# Nanobody mutations against ferredoxin:thioredoxin reductase

An arginine on one helix of the target, ferredoxin:thioredoxin reductase from Spirochaetaceae, sits between acidic side chains of the starting nanobody. Beside it lie hydrophobic residues and neighbouring loops. All structures and outcomes here come from computer prediction, and none has been tested experimentally.

Target sequence: MKQRTVEETQHFIDKAARHYGWVPVGDAQFRQRIAQGLTDNVNRYGYYLCPCRDGEGLRQEDRDIICPCTYAAPDIADYGQCFCGLFLSPEKSREGGDVSQIPERRPLER

Starting nanobody: QVQLQESGGGLVQAGGSLRLSCAASGNVRKILMMGWYRQAPGKEREFVAAIIGPRLTDYADSVKGRFTISRDNAKNTVYLQMNSLKPEDTAVYYCASNEGSYWGQGTQVTVSS

Predicted complex (target, then binder):
Amino acid sequence: MKQRTVEETQHFIDKAARHYGWVPVGDAQFRQRIAQGLTDNVNRYGYYLCPCRDGEGLRQEDRDIICPCTYAAPDIADYGQCFCGLFLSPEKSREGGDVSQIPERRPLER
Amino acid sequence: QVQLQESGGGLVQAGGSLRLSCAASGNVRKILMMGWYRQAPGKEREFVAAIIGPRLTDYADSVKGRFTISRDNAKNTVYLQMNSLKPEDTAVYYCASNEGSYWGQGTQVTVSS
């Protein structure tokens, strides 16, 4: 099985952002750390599991938190950023792109 | 408007352990990323470990397997568990947030042979 590189993950991040009309976070080192977490997860689990959340490691159970997660669009609409801070609205990017903690939108199971 | 306060530094024998703490106060919602850096006399400050959100961690190669970063969001505190300490770990350890937007004052760690 071919291992993904962090460079391939950075390319994926750019493509996803373009598709949804988002801007990746501008801080290069921060972006690289998240990209590495995604890379480790795709190599471990076979999909880009969100590195900032605790997944089950099973694709069916983790479907809502495969990057870009189900919650990214509403979080970006509400806060200008997704949960990990990887994707920003264009407006937030123009304002300096500072990321922060935001509330967890993922419901507790049950 | 974030204040970071390190604690837990001290003198320890080689092979020993220390646990550093970094308590955050002020606008703690601004703190998505917390990290530890260190600076030995006459050297440049270097990255040690970081945690983003609740669980995404990264480590410098020189500390992997010996140091563990963790976070307690209820206490707004980040920890660095340092095991198997070596004299070359001697440094002032700084807590920092958001890739250095906010810094603590530092805590001295001295590892004797």

Numbering runs sequentially along each chain, without an antibody scheme. The arginine is target Arg33, salt-bridged to the binder's Asp58 and Glu99. Each trial mutates the working design, the best nanobody so far, which stays unchanged unless a variant outperforms it.

## Trial 1: serine in place of Arg29

What does a small side chain do here in CDR1? The variant performs about level with the working design in silico and is not kept. Either residue hydrogen-bonds to target Gln101 backbone to backbone, which probably makes the side chain secondary.

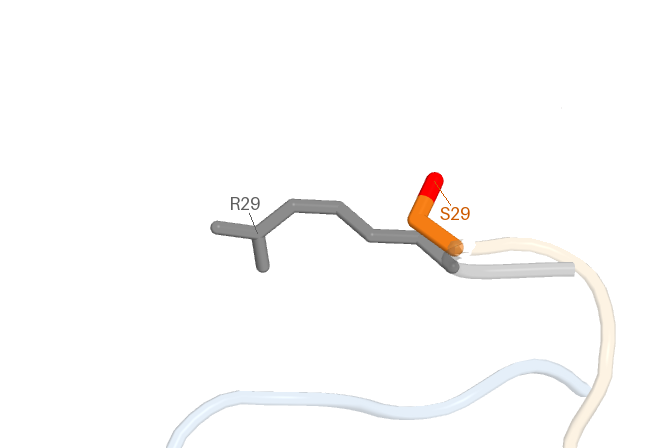
Serine replaces Arg29, with the old side chain gray and the new one orange; target residues, blue in the close-ups, are too distant to appear here. These views use one predicted model apiece and draw its polar contacts as dashes; the text goes by what most predictions agree on, which may be fewer bonds.

## Trial 2: asparagine in place of Ile31, alanine in place of Met33

How does CDR1 fare with less hydrophobic bulk? It outperforms the working design in silico, and both mutations are kept. Ala33 retains methionine's contact with target Phe30 but leaves target Arg33. Asn31 only grazes target Gln101, losing a backbone hydrogen bond. Binder Glu99 also sheds an unfavorable approach to the like-charged target Asp27. That relief may help, though neither mutation is tested alone.

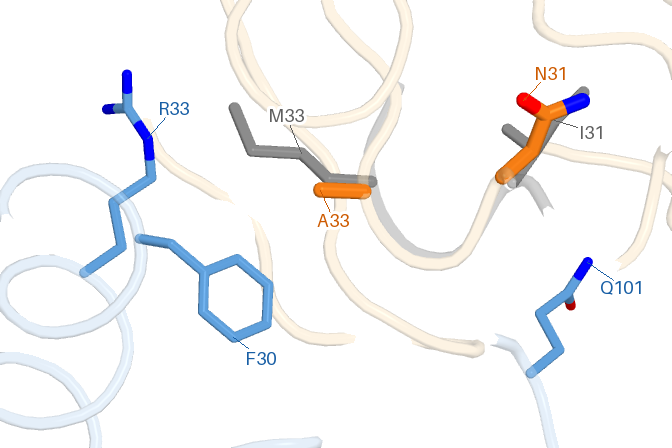
Asn31 and Ala33 are shown with target Phe30, Arg33 and Gln101.

## Trial 3: tryptophan in place of Ile52

What happens with a large ring in CDR2? The variant underperforms severely in silico. Ile52 rests against target Phe30 and Arg33, whereas tryptophan yields no reliable placement of the nanobody. The ring is probably too large for that helix face.

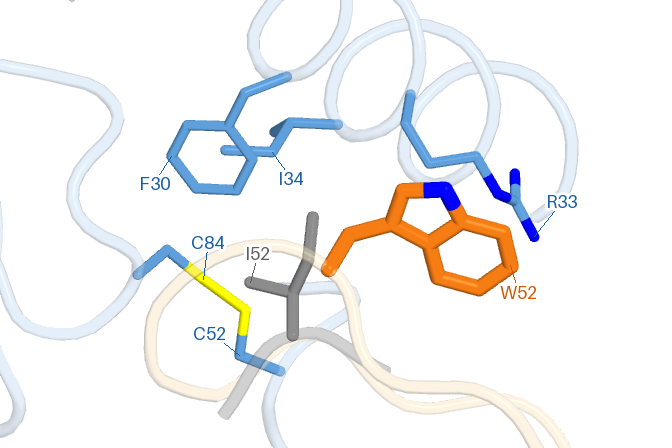
Tryptophan replaces Ile52 near target Phe30, Arg33 and Ile34.

## Trial 4: lysine in place of Arg55, aspartate in place of Glu99

How do charge-preserving swaps in CDR2 and CDR3 compare? Together they underperform by a wide margin in silico. Lys55 keeps the salt bridge to target Asp54 but loses arginine's hydrogen bond to the target's Arg53 backbone. Glu99 lies along target Asp27, Gln29 and Phe30 and pairs with Arg33, while Asp99 merely brushes Asp27. Binder Pro54 also leaves target Phe83. Aspartate's shorter reach is a plausible cause, but is not isolated.

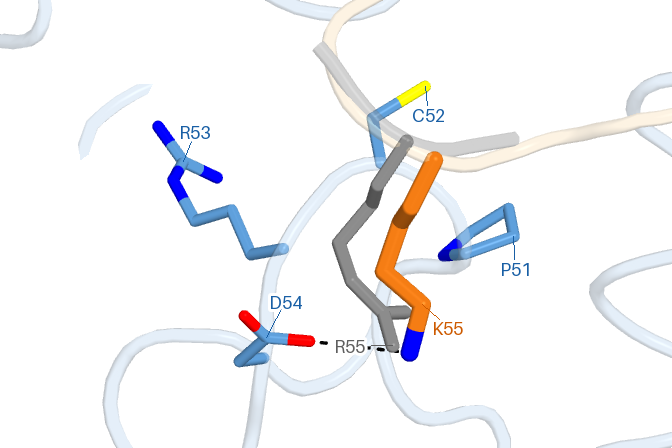
Lysine replaces Arg55 beside target Cys52, Arg53 and Asp54.

## Trial 5: methionine in place of Pro54, tyrosine in place of Glu99

What comes of larger, uncharged residues in CDR2 and CDR3? In silico, the pair heavily underperforms. No dependable complex emerges. Pro54's contact with target Phe83 and Glu99's salt bridge to target Arg33 are both at stake, so the cause is unresolved.

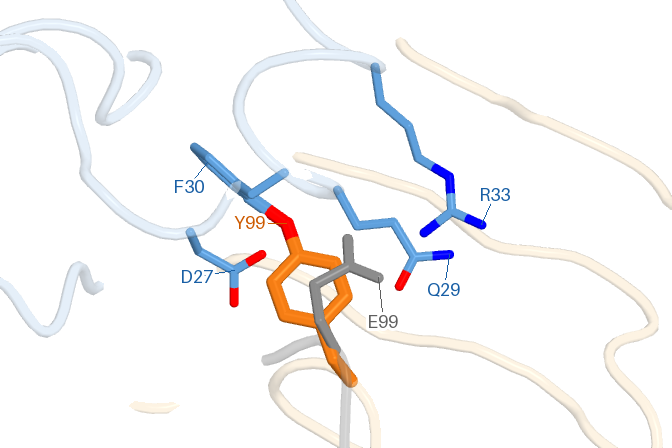
Tyrosine replaces Glu99 near target Asp27, Phe30 and Arg33.

## Trial 6: glutamate in place of Ala50, leucine in place of Glu99

What if an acid moves from CDR3 to CDR2? This variant greatly underperforms in silico, and its placement is uncertain. Ala50 lies against target Arg33, where a longer side chain may not fit, and leucine cannot supply Glu99's salt bridge.

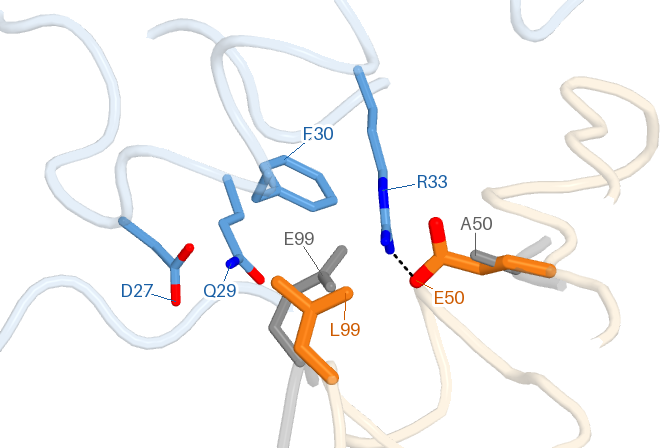
Glu50 and Leu99 are shown with target Gln29, Phe30 and Arg33.

## Trial 7: tyrosine in place of Leu32

How does an aromatic residue do in CDR1? It sharply underperforms leucine in silico. Leu32 nestles among target Phe30, Val99, Ser100 and Gln101. Tyrosine gives no trustworthy binding mode, suggesting a space fitted closely to leucine.

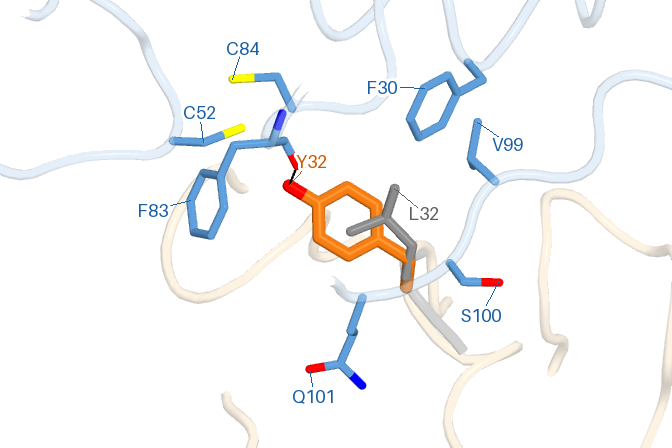
Tyrosine replaces Leu32 among target Phe30, Val99, Ser100 and Gln101.

## Trial 8: arginine in place of Glu99

What does reversing this CDR3 charge do? The reversal underperforms by far in silico. Arg99 gains a salt bridge to target Asp27 but gives up the one to Arg33, along with packing on Gln29 and Phe30. The backbone bond to target Gln101 also shifts from binder Arg29 to Lys30. The new charge pair apparently cannot replace what glutamate provides.

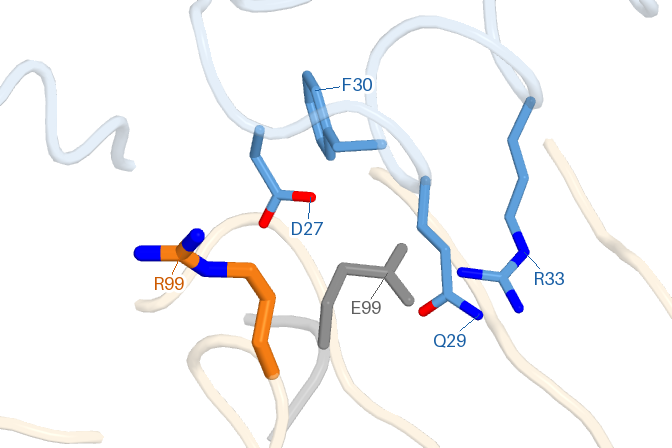
Arginine replaces Glu99 near target Asp27 and Arg33.

## Trial 9: histidine in place of Arg29, tryptophan in place of Glu99

How do rings in CDR1 and CDR3 fare? The combination strongly underperforms in silico and has no convincing docked position. Arg29 contacts the target through its backbone and tolerates serine, so losing Glu99's pairing with target Arg33 is the likelier cause.

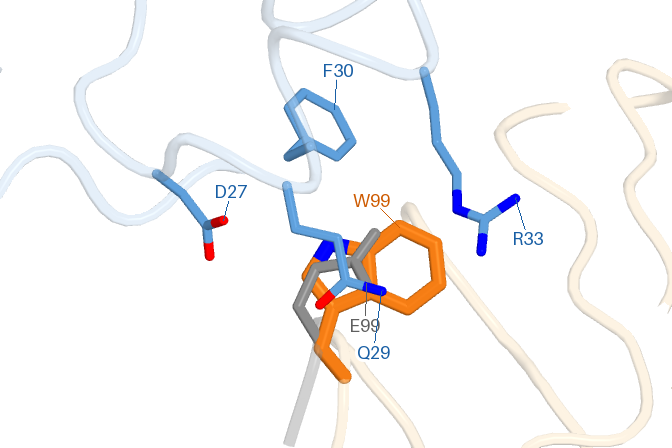
Tryptophan replaces Glu99 near target Gln29, Phe30 and Arg33.

## Trial 10: phenylalanine in place of Asn98

What follows from a hydrophobic ring here in CDR3? The design underperforms drastically in silico, with no reliable complex. Asn98 only skims target Val99, so its contacts do not explain the drop.

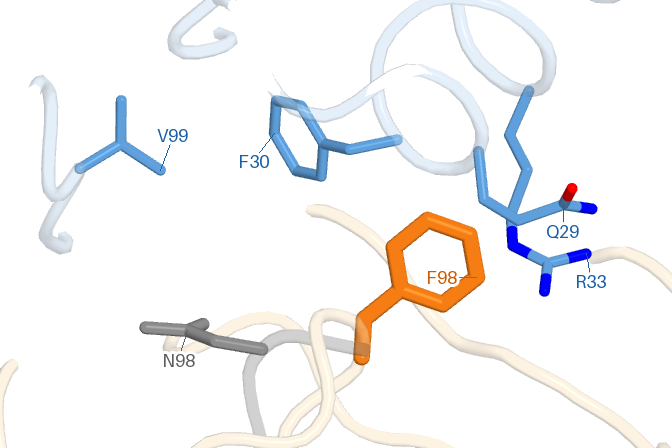
Phenylalanine replaces Asn98, overlaid on the earlier design's pose near target Phe30, Arg33 and Val99.

## Trial 11: isoleucine in place of Arg55, serine in place of Asn98

How does this CDR2 and CDR3 pairing compare? In silico it underperforms substantially, leaving the binding mode unsettled. Isoleucine cannot reproduce Arg55's salt bridge to target Asp54, while serine replaces a residue with little target contact. This trial cannot separate their effects.

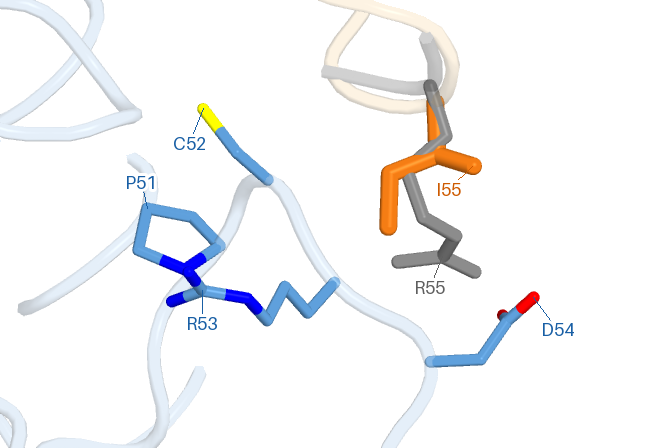
Isoleucine replaces Arg55, overlaid on the earlier design's pose beside target Cys52, Arg53 and Asp54.

## Trial 12: isoleucine in place of Leu56

What does moving a side-chain branch do in CDR2? The isomer underperforms by a large margin in silico. Ile56 keeps leucine's contacts with target Ile34, Pro51 and Cys52 and adds Arg33, while binder Pro54 leaves target Phe83. Branching nearer the backbone may shift the loop, but these contacts hardly explain so large a loss.

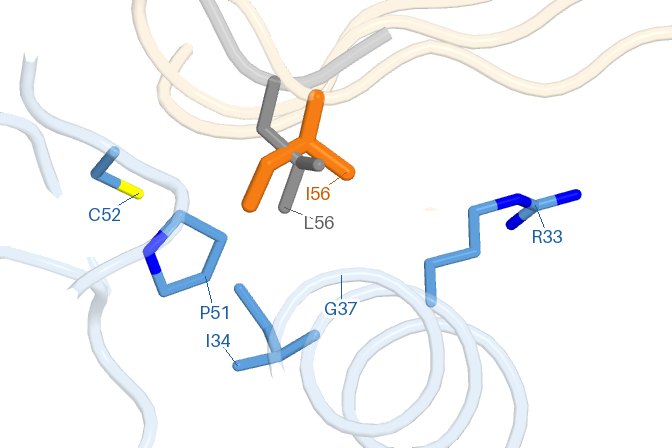
Isoleucine replaces Leu56 near target Arg33, Ile34, Pro51 and Cys52.

## Trial 13: histidine in place of Glu99

How does a polar ring compare with the CDR3 acid? Histidine underperforms severely in silico. It just reaches target Asp27, losing both the packing on Gln29 and Phe30 and the salt bridge to Arg33. Glutamate's length and charge together seem to matter.

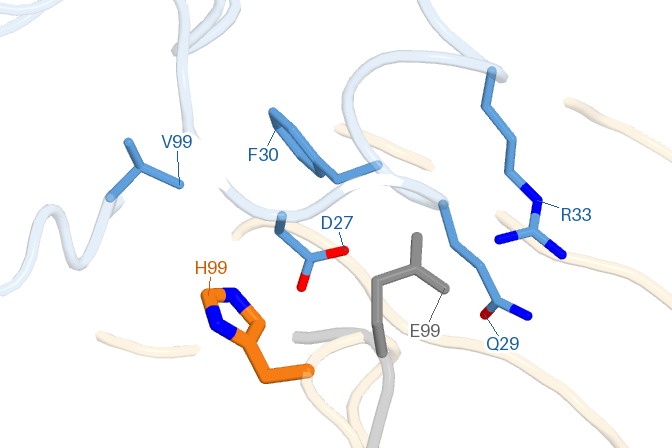
Histidine replaces Glu99 near target Asp27, Phe30 and Arg33.

## Trial 14: serine in place of Lys30, glutamate in place of Ala50

What happens when CDR1 loses a base and CDR2 gains an acid? The variant underperforms greatly in silico and cannot be placed with confidence. Lys30 only brushes target Asp98, Val99 and Ser100. Crowding of target Arg33 by Glu50 is again possible, though unproven.

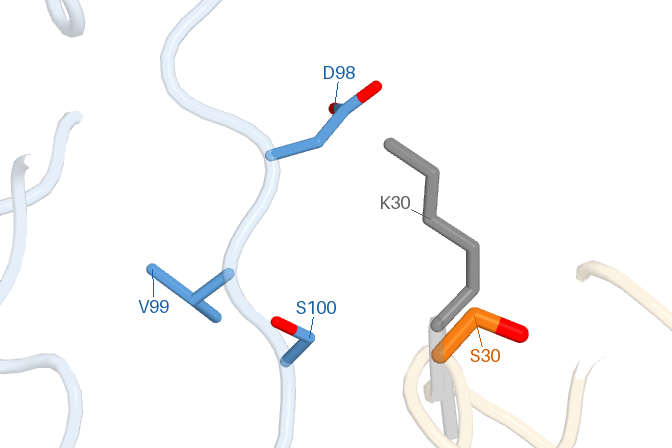
Serine replaces Lys30 near target Asp98, Val99 and Ser100.

## Trial 15: glycine in place of Leu32

What if this CDR1 side chain is removed? In silico, glycine heavily underperforms, and no credible complex forms. Nothing remains to fill the space between target Phe30 and Val99. With the tyrosine result, this suggests a need for medium hydrophobic bulk.

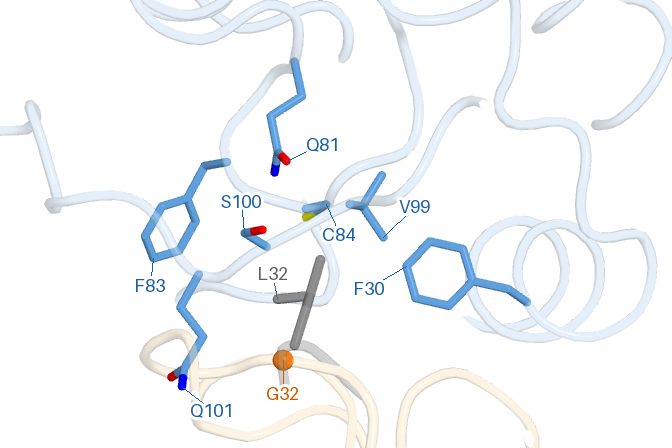
Glycine replaces Leu32, overlaid on the earlier design's pose near target Phe30, Val99 and Gln101.

## Trial 16: isoleucine in place of Arg55

How does this CDR2 mutation do alone? It underperforms by far in silico, again without a dependable placement. It can therefore account for trial 11 by itself, probably because target Asp54 loses its positive partner.

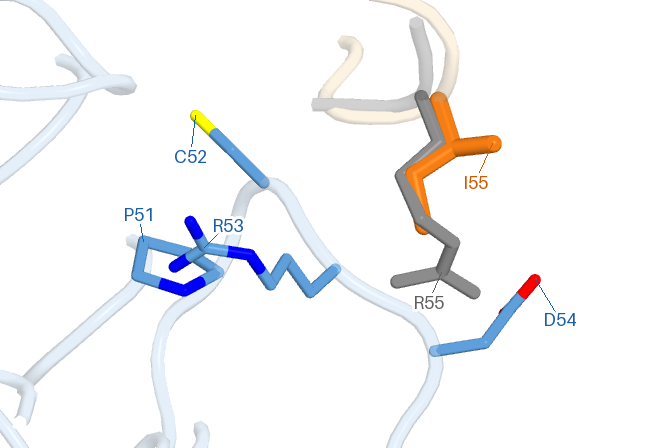
Isoleucine alone replaces Arg55, overlaid on the earlier design's pose beside target Arg53 and Asp54.

## Trial 17: asparagine in place of Ala50, leucine in place of Glu99

What do neutral residues at these CDR2 and CDR3 positions achieve? They sharply underperform the working design in silico. Asn50 has only a slight contact with target Arg33, where alanine packs. Leu99 keeps contact with target Gln29 and Phe30 but forms no salt bridge, so packing alone appears insufficient.

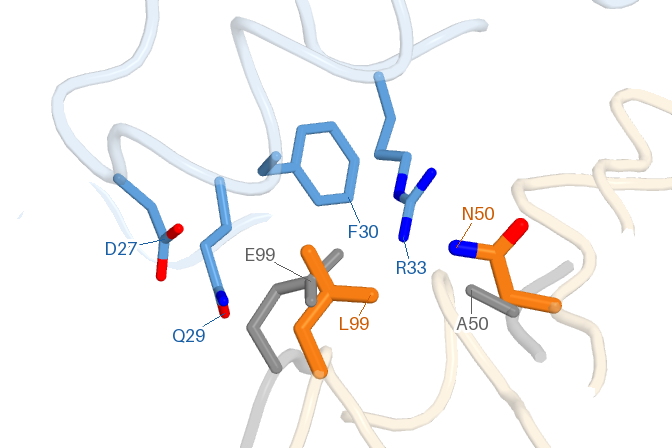
Asn50 and Leu99 are shown with target Gln29, Phe30 and Arg33.

## Trial 18: tyrosine in place of Gly53, lysine in place of Arg55

How does CDR2 fare with an added ring and a different base? The pair outperforms in silico and enters the working design. Gly53 has no lasting target contact, whereas Tyr53 lies against target Phe83 and Gln101. Lys55 keeps the salt bridge to target Asp54, though not the bond to Arg53's backbone. Binder Asn31 gains a backbone hydrogen bond to target Gln101. The new aromatic packing is a plausible benefit, but tyrosine is not tested alone.

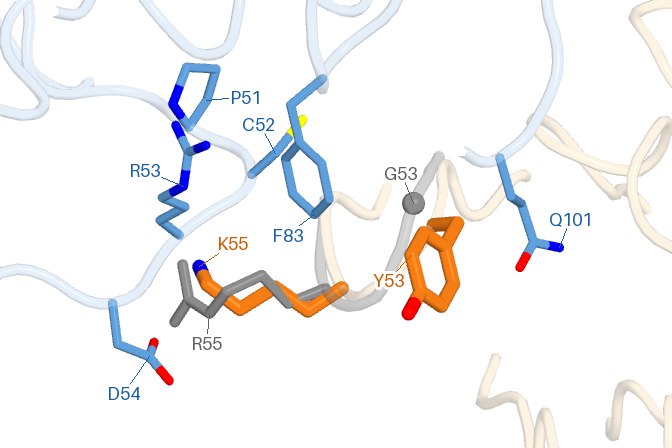
Tyr53 and Lys55 are shown with target Cys52, Asp54, Phe83 and Gln101.

## Trial 19: glutamate in place of Pro54

What does an acid do at this CDR2 proline? It outperforms the working design in silico and is kept. Pro54 touches target Cys52 and Phe83, while Glu54 makes no persistent contact. Binder Tyr53, however, now packs on target Cys52 and hydrogen-bonds to the backbones of Phe83 and Ile102. Binder Ile52 leaves target Arg33, and binder Leu56 leaves target Cys52. The gain seems indirect, with the altered loop seating its tyrosine better.

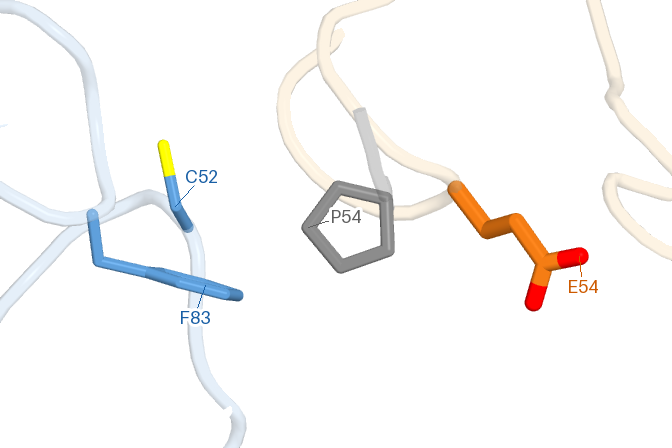
Glutamate replaces Pro54 near target Cys52 and Phe83.

## The resulting design

The best design carries Asn31, Ala33, Tyr53, Glu54 and Lys55. It far outperforms the starting nanobody in silico, with a confidently predicted interface.

Final nanobody: QVQLQESGGGLVQAGGSLRLSCAASGNVRKNLAMGWYRQAPGKEREFVAAIIYEKLTDYADSVKGRFTISRDNAKNTVYLQMNSLKPEDTAVYYCASNEGSYWGQGTQVTVSS

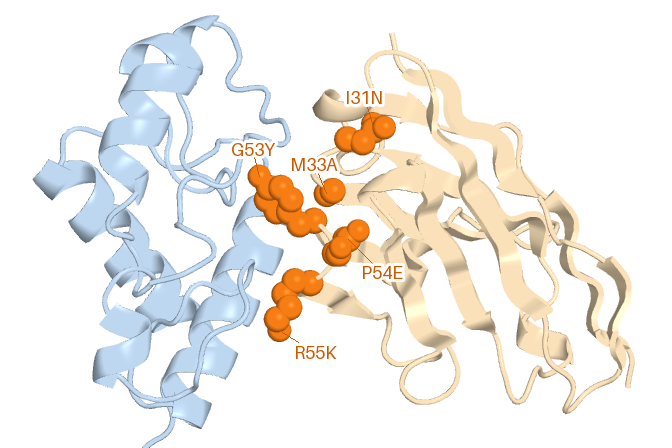
The final complex shows the target in pale blue, the binder in pale orange and the mutated side chains as orange spheres.

## What this target wants from a binder

The predictions favor acidic partners for target Arg33: binder Asp58 and especially Glu99, which also packs along the helix. They favor a positive residue at binder position 55, facing target Asp54.

Around target Phe30, Ile34 and Pro51, the preferred binder residues are the closely fitting Leu32, Ile52 and Leu56, with small alanines at 33 and 50. Binder Tyr53, supported by the neighbouring Glu54 mutation, adds packing and hydrogen bonds around target Phe83, while CDR1 holds target Gln101 through backbone bonds.

The predictions argue against replacing binder Glu99, removing the charge at 55, resizing Leu32, swapping Leu56 for isoleucine, or putting large rings at 52 or 98. Larger residues at 50 are also suspect, though they appear only alongside other mutations.